Substitutions in an antibody Fv against a bacterial ferredoxin

The antibody covered a patch of helices and loops on a bacterial ferredoxin. Methionine, phenylalanine and proline side chains made this surface partly hydrophobic, while acidic side chains and exposed backbone offered partners for polar groups.

Target sequence: MTEQKWQITVDREQCLGSGMCVGMAPEHFTLVDGRSSPIADTVAPDEFVVDAAESCPIEAIRVLAADTGEVIAPGP

Starting design: VH: QVQLVQSGAEVKKPGASVKVSCKAFGYDITKYYYHWVRQAPGQGLEWVGWIRPQGGIINYAQKFQGRVTMTRDTSISTAYMELSRLRSDDTAVYYCARIRNFKNGFNIWGQGTMVTVSS VL: DIQMTQSPSSVSASVGDRVTIACRASESVFNRLNWYQQRPGKAPQLLIYAASNLKSGVPSRFSGSGSGTDFTLTINSLQPEDFATYYCQQGLTLHFTFGGGTKLEIK

Folding the sequences together gives this model.
């Protein structure tokens, strides 16, 4: 049985120093050179990762199912 | 059925502290962000800060940094805001409100808690 | 913090009028702008989120528009129950801010 994992990517060119995702979900995001970065790029499913991705107004954070590539967040 | 019920009105002297509670009914508080907003008599709304009950993550408005503490007790579905070293201009109604994520607005508000600070 | 400026601070209007309230942010908040109604003695209530989305149950005479720094709330065909104070609020940053409010008085 394959354990479900999510892959987190951040478009660093768009997400410049707002700190929103780090502030909302510090267990998943940190600042590297003033830009948001995932602490681990593959994680167990966690709603706060989805909430951070949904909260970003420029959709700089993407969350994908690691096994299928299906977009988990942000939604349409 | 979803509602936030706050503790009752408080009268305090300058220099004291006040702790306001906000009890959630009809939902799991660990899935939301709890915000506190105050309103002095005849004045506008002023954001105080928020707590994410899961993990105890906090953010405070700069004005209140060092005087405000936000906590929670998830076993009784309750969030708290404590304000210390009270002064007369802290007299206000203190509201709690919840939000899912920051794309949305505050759709659920408590009834408010009047805190009066007077000599 | 992002400063939110509302205008006008108060307005008097008659039932049936169209009323427009403006909100300006000191820097772009994208569409992360919410509107609230507060009736005297009551907690604020959400009207509009993400600039233009009506909260469920809010009458269709309310609408919101704008993006970036300039936003408007419009009430078409003002009703007696719309007597209230209206607030905008930016939800972009971790440190939320409210506009100063607009008091709507019905004559």
């Amino acid at each position: 049985m394959t354990e479900q994992k999510w892959q987190i990517t951040v478009d660093r060119e768009q997400c410049l120093g707002s700190g929103m995702c780090v502030g909302m979900a510090p267990e998943h995001f940190t600042l590297v050179d003033g830009r948001s970065s995932p602490i681990a790029d593959t994680v167990a499913p966690d709603e706060f990762v989805v909430d951070a991705a949904e909260s970003c107004p420029i959709e700089a954070i993407r969350v994908l199912a690691a096994d299928t590539g299906e977009v988990i967040a942000p939604g349409p | 059925q979803v509602q936030l019920v706050q503790s009752g009105a408080e009268v305090k002297k300058p220099g004291a502290s006040v702790k306001v509670s906000c009890k959630a009914f009809g939902y799991d508080i660990t899935k939301y962000y709890y915000h506190w907003v105050r309103q002095a008599p005849g004045q506008g709304l002023e954001w105080v800060g928020w707590i994410r009950p899961q993990g105890g993550i906090i953010n405070y408005a700069q004005k209140f940094q060092g005087r405000v503490t936000m906590t929670r007790d998830t076993s009784i579905s309750t969030a708290y805001m404590e304000l210390s070293r009270l002064r007369s201009d802290d007299t206000a109604v203190y509201y709690c409100a919840r939000i899912r994520n920051f794309k949305n607005g505050f759709n659920i508000w408590g009834q408010g808690t009047m805190v009066t600070v007077s000599s | 913090d992002i400063q939110m400026t509302q205008s006008p601070s108060s307005v008097s209007a008659s039932v049936g009028d169209r009323v427009t309230i403006a909100c300006r942010a000191s820097e772009s908040v994208f569409n992360r702008l919410n509107w609230y109604q507060q009736r005297p003695g009551k907690a604020p209530q959400l009207l509009i989120y993400a600039a233009s989305n009506l909260k469920s149950g809010v009458p269709s005479r309310f609408s919101g528009s704008g993006s970036g720094t300039d936003f408007t709330l419009t009430i078409n065909s003002l009703q007696p129950e719309d007597f209230a104070t209206y607030y905008c609020q930016q939800g972009l940053t971790l440190h939320f801010t409210f506009g100063g409010g607009t008091k709507l008085e019905i004559k």

Every structure and every effect on binding described here was computed, and none was measured. Numbering runs sequentially along each chain, and residues without a chain label belong to the target.

In the starting model, heavy-chain Tyr33, Arg52 and Phe102 gathered around the target's Met24. Heavy-chain Lys31, Arg100 and Lys103 formed salt bridges along a helical stretch bearing Glu47, Asp51 and Glu54. Light-chain Phe30, Arg32 and Leu92 lay against Pro57 in the following loop.

1. Changing heavy-chain Arg52 to Gln was predicted to weaken binding. From CDR-H2, arginine had paired with Glu27, rested against Phe48 and hydrogen-bonded to the Met24 backbone. Glutamine kept the hydrogen bond and touched Pro26, while heavy-chain Pro53 met Phe48. A neutral amide cannot replace a salt bridge, which probably accounted for the loss.

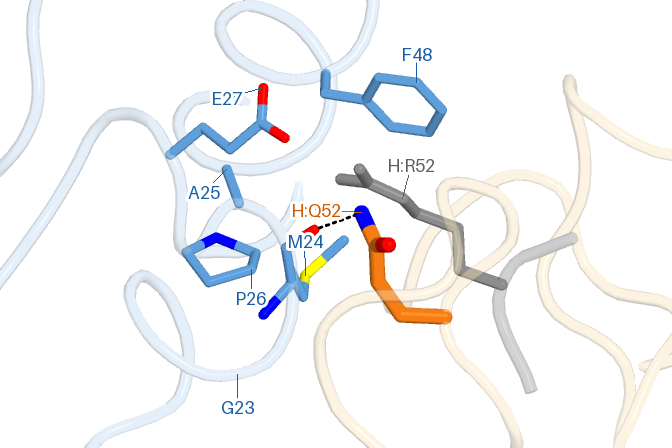
Heavy-chain Arg52 to Gln, with the old side chain in gray, the new one in orange and target residues, including Met24, Pro26, Glu27 and Phe48, in blue. Each close-up shows one of several predicted models, with close polar atoms joined by dashes; the text follows the consensus of the predictions, so the two can differ.

2. Heavy-chain Arg52 to Leu, together with heavy-chain Phe102 to Leu, scored far below the starting design. The phenylalanine, in CDR-H3, had covered Met20 and Met24 and bonded to Ser55 through its backbone. Losing both a charge and an aromatic ring may have been too much, but the variant could not be placed reliably, so its contacts were unknown.

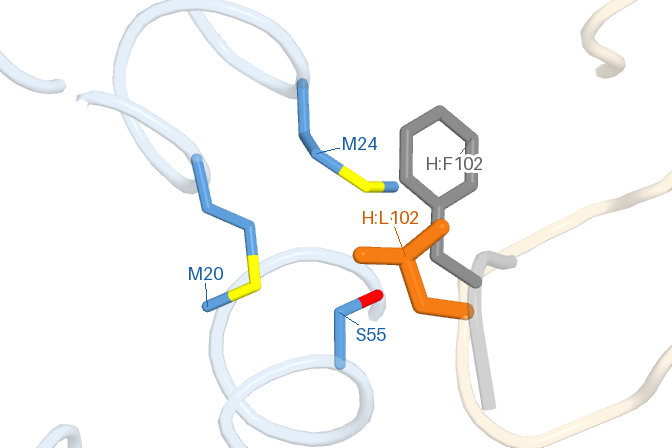
Heavy-chain Phe102 to Leu, with target Met20, Met24 and Ser55.

3. With heavy-chain Arg52 to Val and light-chain Leu94 to His, the modelled interaction got much weaker. The CDR-L3 leucine had lain against Met20 and Gly23, a nonpolar spot that may suit histidine less well, and valine had no charge to offer Glu27. No trustworthy arrangement of the complex emerged to support either explanation.

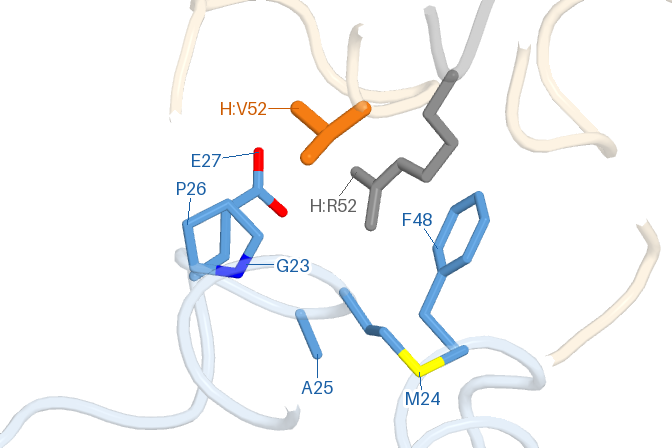
Heavy-chain Arg52 to Val, with target Gly23 through Glu27 and Phe48.

4. Combining heavy-chain Tyr33 to Pro with heavy-chain Asn101 to Phe greatly reduced predicted binding. The CDR-H1 tyrosine had touched Met24 and Phe48 and bonded to the Met24 backbone, while the CDR-H3 asparagine had sat against Asp51. Proline lacks tyrosine's reach and hydroxyl, and phenylalanine is a poor neighbour for a carboxylate. Either could have mattered, as the variant's position on the target was unresolved.

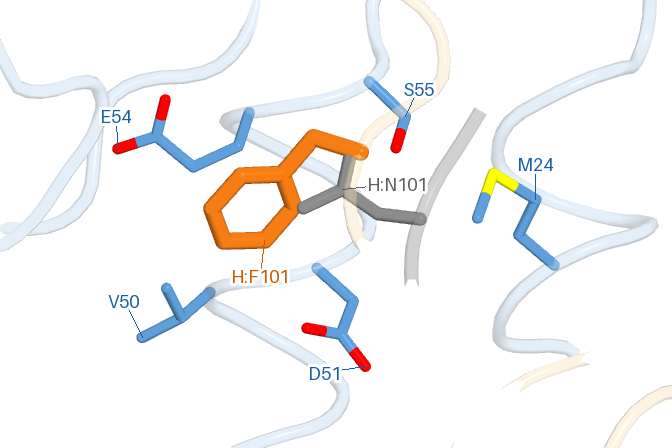
Heavy-chain Asn101 to Phe, with target Met24, Val50, Asp51, Glu54 and Ser55.

5. Heavy-chain Trp50 to Asn came out behind in the prediction. This CDR-H2 tryptophan had only grazed Gly23 and Met24, and asparagine made no lasting contact. However, heavy-chain Tyr33 and Arg52 both lost their packing against Phe48, suggesting that the large ring had helped position its neighbours.

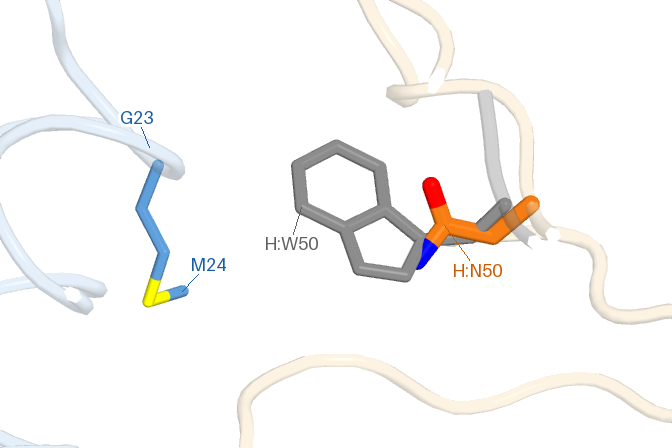
Heavy-chain Trp50 to Asn, with target Gly23 and Met24.

6. On its own, heavy-chain Arg52 to Val reduced predicted binding. Valine exchanged all of arginine's contacts for one with Pro26. Nearby heavy-chain residues gained contacts, Trp50 and Gln54 with Met24 and Pro53 with Phe48, apparently without making up the difference. The drop was smaller than in trial 3, implying that the light-chain histidine had added to the cost there.

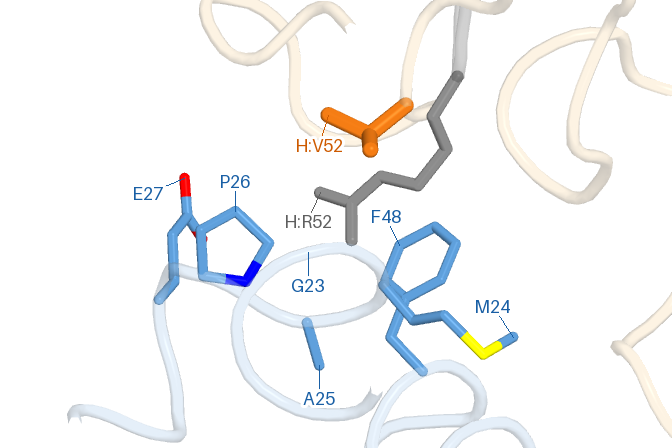
Heavy-chain Arg52 to Val, near target Met24, Pro26, Glu27 and Phe48.

7. Pairing heavy-chain Arg52 to Phe with light-chain Arg32 to Ile was predicted to weaken binding sharply. The light-chain arginine, in CDR-L1, had leaned on Pro57 and hydrogen-bonded to the backbone of Glu54 and Ser55. Neither new side chain can donate a hydrogen bond or pair with an acid, a plausible cause, although the modelled complex was too uncertain to interpret.

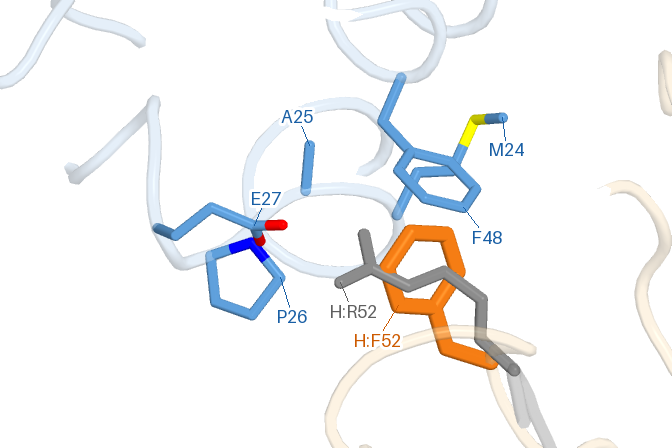
Heavy-chain Arg52 to Phe, superimposed on the earlier design's pose, with target Met24 through Glu27 and Phe48.

8. Light-chain Arg32 to Tyr scored below the starting design. Tyrosine packed against Ser55 and Pro57 and bonded to the backbone of Ser55 and Cys56. Yet Glu54 lost both its backbone hydrogen bond and its salt bridge to heavy-chain Lys103, which probably outweighed the new contacts.

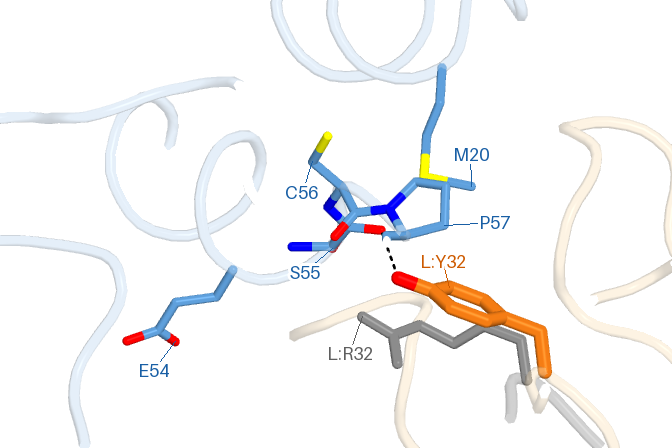
Light-chain Arg32 to Tyr, with target Met20 and Glu54 through Pro57.

9. Changing heavy-chain Arg100 to Lys improved predicted binding. Lysine preserved this CDR-H3 position's salt bridges to Glu47 and Asp51 and added packing against Asp51. Its slimmer side chain may have fitted the acidic helix more closely while supplying the same charge. The substitution was carried forward.

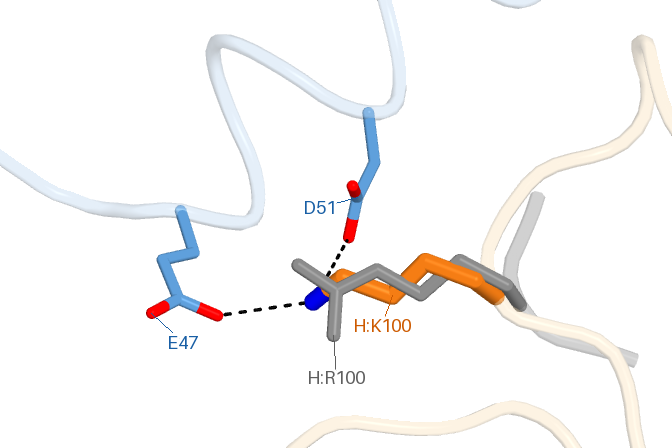
Heavy-chain Arg100 to Lys, with target Glu47 and Asp51.

10. With heavy-chain Ile29 to Phe, the modelled interaction got stronger. Neither side chain made steady contact with the ferredoxin, so the contacts did not explain the gain. This position commonly points inward beneath CDR-H1, where a larger ring might have steadied the loop. It joined heavy-chain Lys100 in the best design so far.

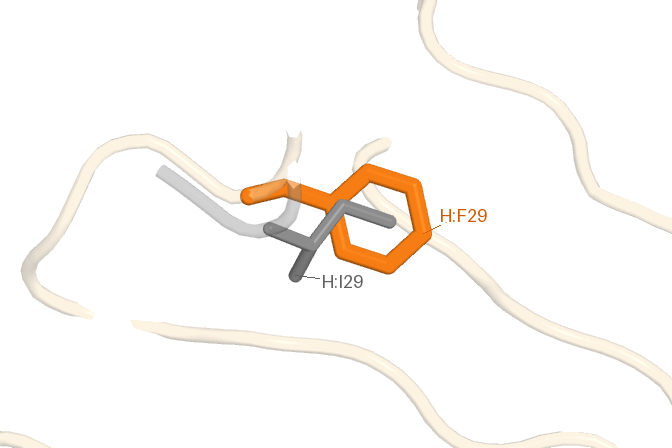
Heavy-chain Ile29 to Phe, with no target residue close enough to be drawn.

11. Heavy-chain Arg52 to Thr scored far below the best design so far. The short threonine merely brushed Gly23, giving up arginine's contacts with Met24, Glu27 and Phe48, and light-chain Leu94 lost touch with Gly23. Heavy-chain Pro53 and Gln54 picked up Phe48 and Met24 respectively, leaving the unpaired Glu27 as the likeliest cause.

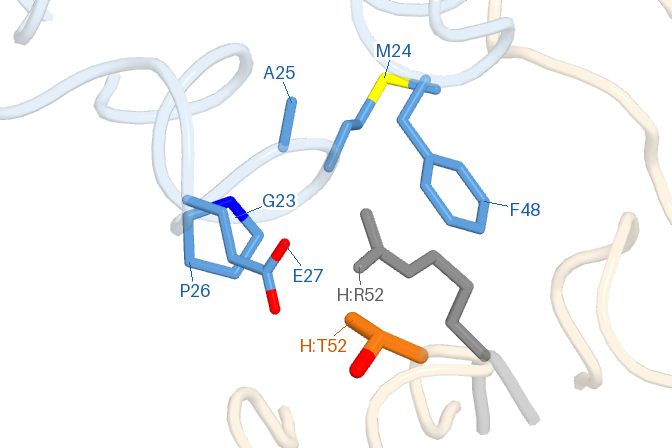
Heavy-chain Arg52 to Thr, near target Gly23, Met24, Glu27 and Phe48.

12. Light-chain Arg32 to Tyr, now made in the updated design, came out far behind in the prediction. Here arginine had bonded to the backbone of Cys56 as well as Glu54 and Ser55. Tyrosine again cost Glu54 its hydrogen bond and its bridge to heavy-chain Lys103. The Cys56 bond was no longer a gain, perhaps explaining the steeper fall.

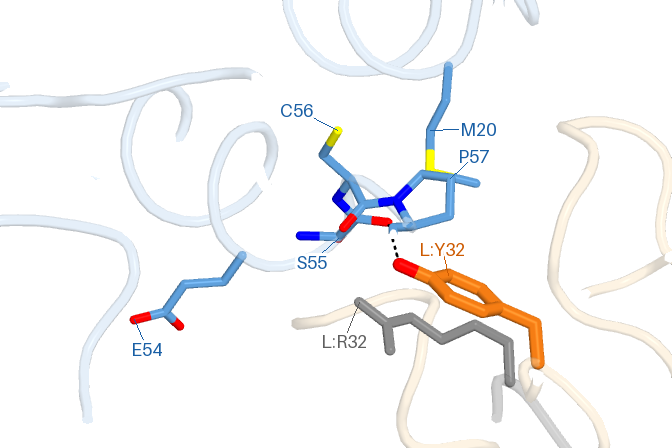
Light-chain Arg32 to Tyr, near target Glu54, Ser55, Cys56 and Pro57.

13. Changing light-chain Arg32 to Lys reduced predicted binding. Lysine stayed against Pro57 but made none of the backbone hydrogen bonds. Positive charge alone seemed insufficient here, probably because arginine's broad guanidinium group can reach several carbonyls at once.

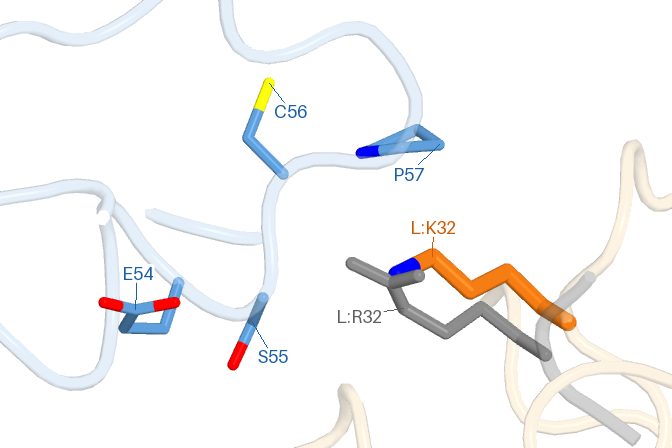
Light-chain Arg32 to Lys, with target Glu54 through Pro57.

14. Heavy-chain Arg52 to Leu, made alone, left the modelled interaction much weaker. Leucine retained the Phe48 contact but lost the Glu27 salt bridge and the Met24 hydrogen bond, and heavy-chain Tyr33 came away from Phe48. Hydrophobic packing appeared to supply only part of what this site required.

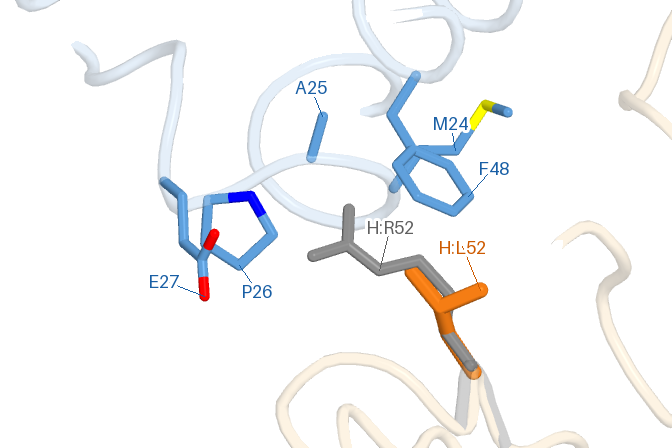
Heavy-chain Arg52 to Leu, near target Met24, Glu27 and Phe48.

15. Heavy-chain Tyr33 to Lys was predicted to weaken binding greatly. Lysine still touched Phe48 and formed a salt bridge with Asp51, but both the packing and the hydrogen bond at Met24 disappeared. Since heavy-chain Lys100 already paired with Asp51, the extra charge was probably poor compensation.

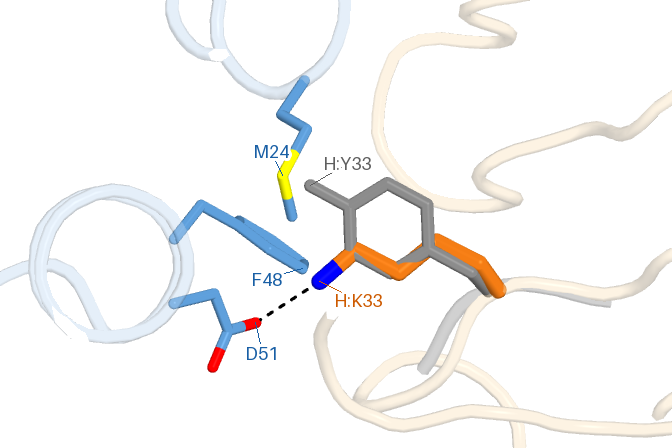
Heavy-chain Tyr33 to Lys, with target Met24, Phe48 and Asp51.

16. Heavy-chain Phe102 to Trp, together with light-chain Gly91 to Ser, came out ahead in the prediction. Tryptophan kept the contacts with Met20 and Met24 and the backbone bond to Ser55, and also packed against Ser55. Heavy-chain Asn101 gained a hydrogen bond to Asp51, while the new CDR-L3 serine had no stable target contact. The larger ring may have covered the patch more fully, but neither substitution was tested alone. Both were kept.

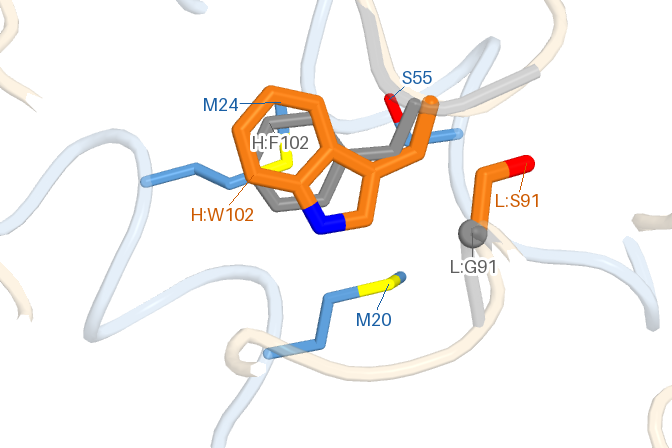
Heavy-chain Phe102 to Trp and light-chain Gly91 to Ser, with target Met20, Met24 and Ser55.

The design from trial 16 was the best overall, carrying heavy-chain Phe29, Lys100 and Trp102 and light-chain Ser91. Its interface was modelled with confidence, and its predicted binding was greatly improved over the start.

Final design: VH: QVQLVQSGAEVKKPGASVKVSCKAFGYDFTKYYYHWVRQAPGQGLEWVGWIRPQGGIINYAQKFQGRVTMTRDTSISTAYMELSRLRSDDTAVYYCARIKNWKNGFNIWGQGTMVTVSS VL: DIQMTQSPSSVSASVGDRVTIACRASESVFNRLNWYQQRPGKAPQLLIYAASNLKSGVPSRFSGSGSGTDFTLTINSLQPEDFATYYCQQSLTLHFTFGGGTKLEIK

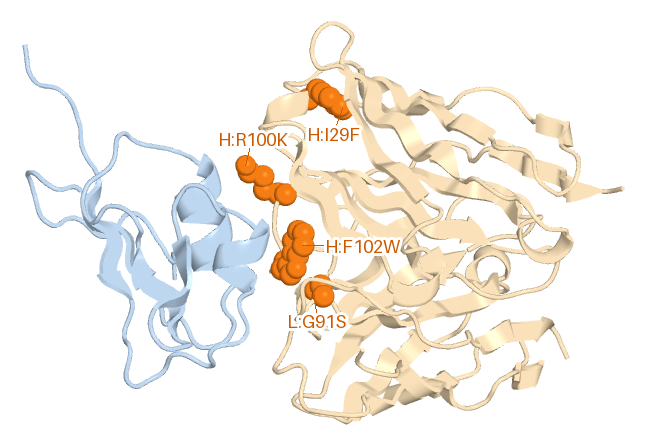
The final complex, with the target in pale blue, the binder in pale orange and side chains that differ from the start as orange spheres.

The predictions favored aromatic side chains over the target's methionines: heavy-chain Tyr33 against Met24, and a large ring at heavy-chain position 102 across Met20 and Met24. Along the acidic helix they favored positive charge, with lysine ahead of arginine at heavy-chain position 100 and heavy-chain Lys103 paired with Glu54. Arginine was preferred to every alternative tried at heavy-chain position 52, facing Glu27, and at light-chain position 32, facing the backbone of Glu54 through Cys56. Heavy-chain Phe29 and Trp50 were favored despite little or no direct contact, possibly as supports. The changes to avoid, by these predictions, were those that stripped either arginine's polar contacts, removed supporting bulk, or traded the hold on Met24 for another salt bridge.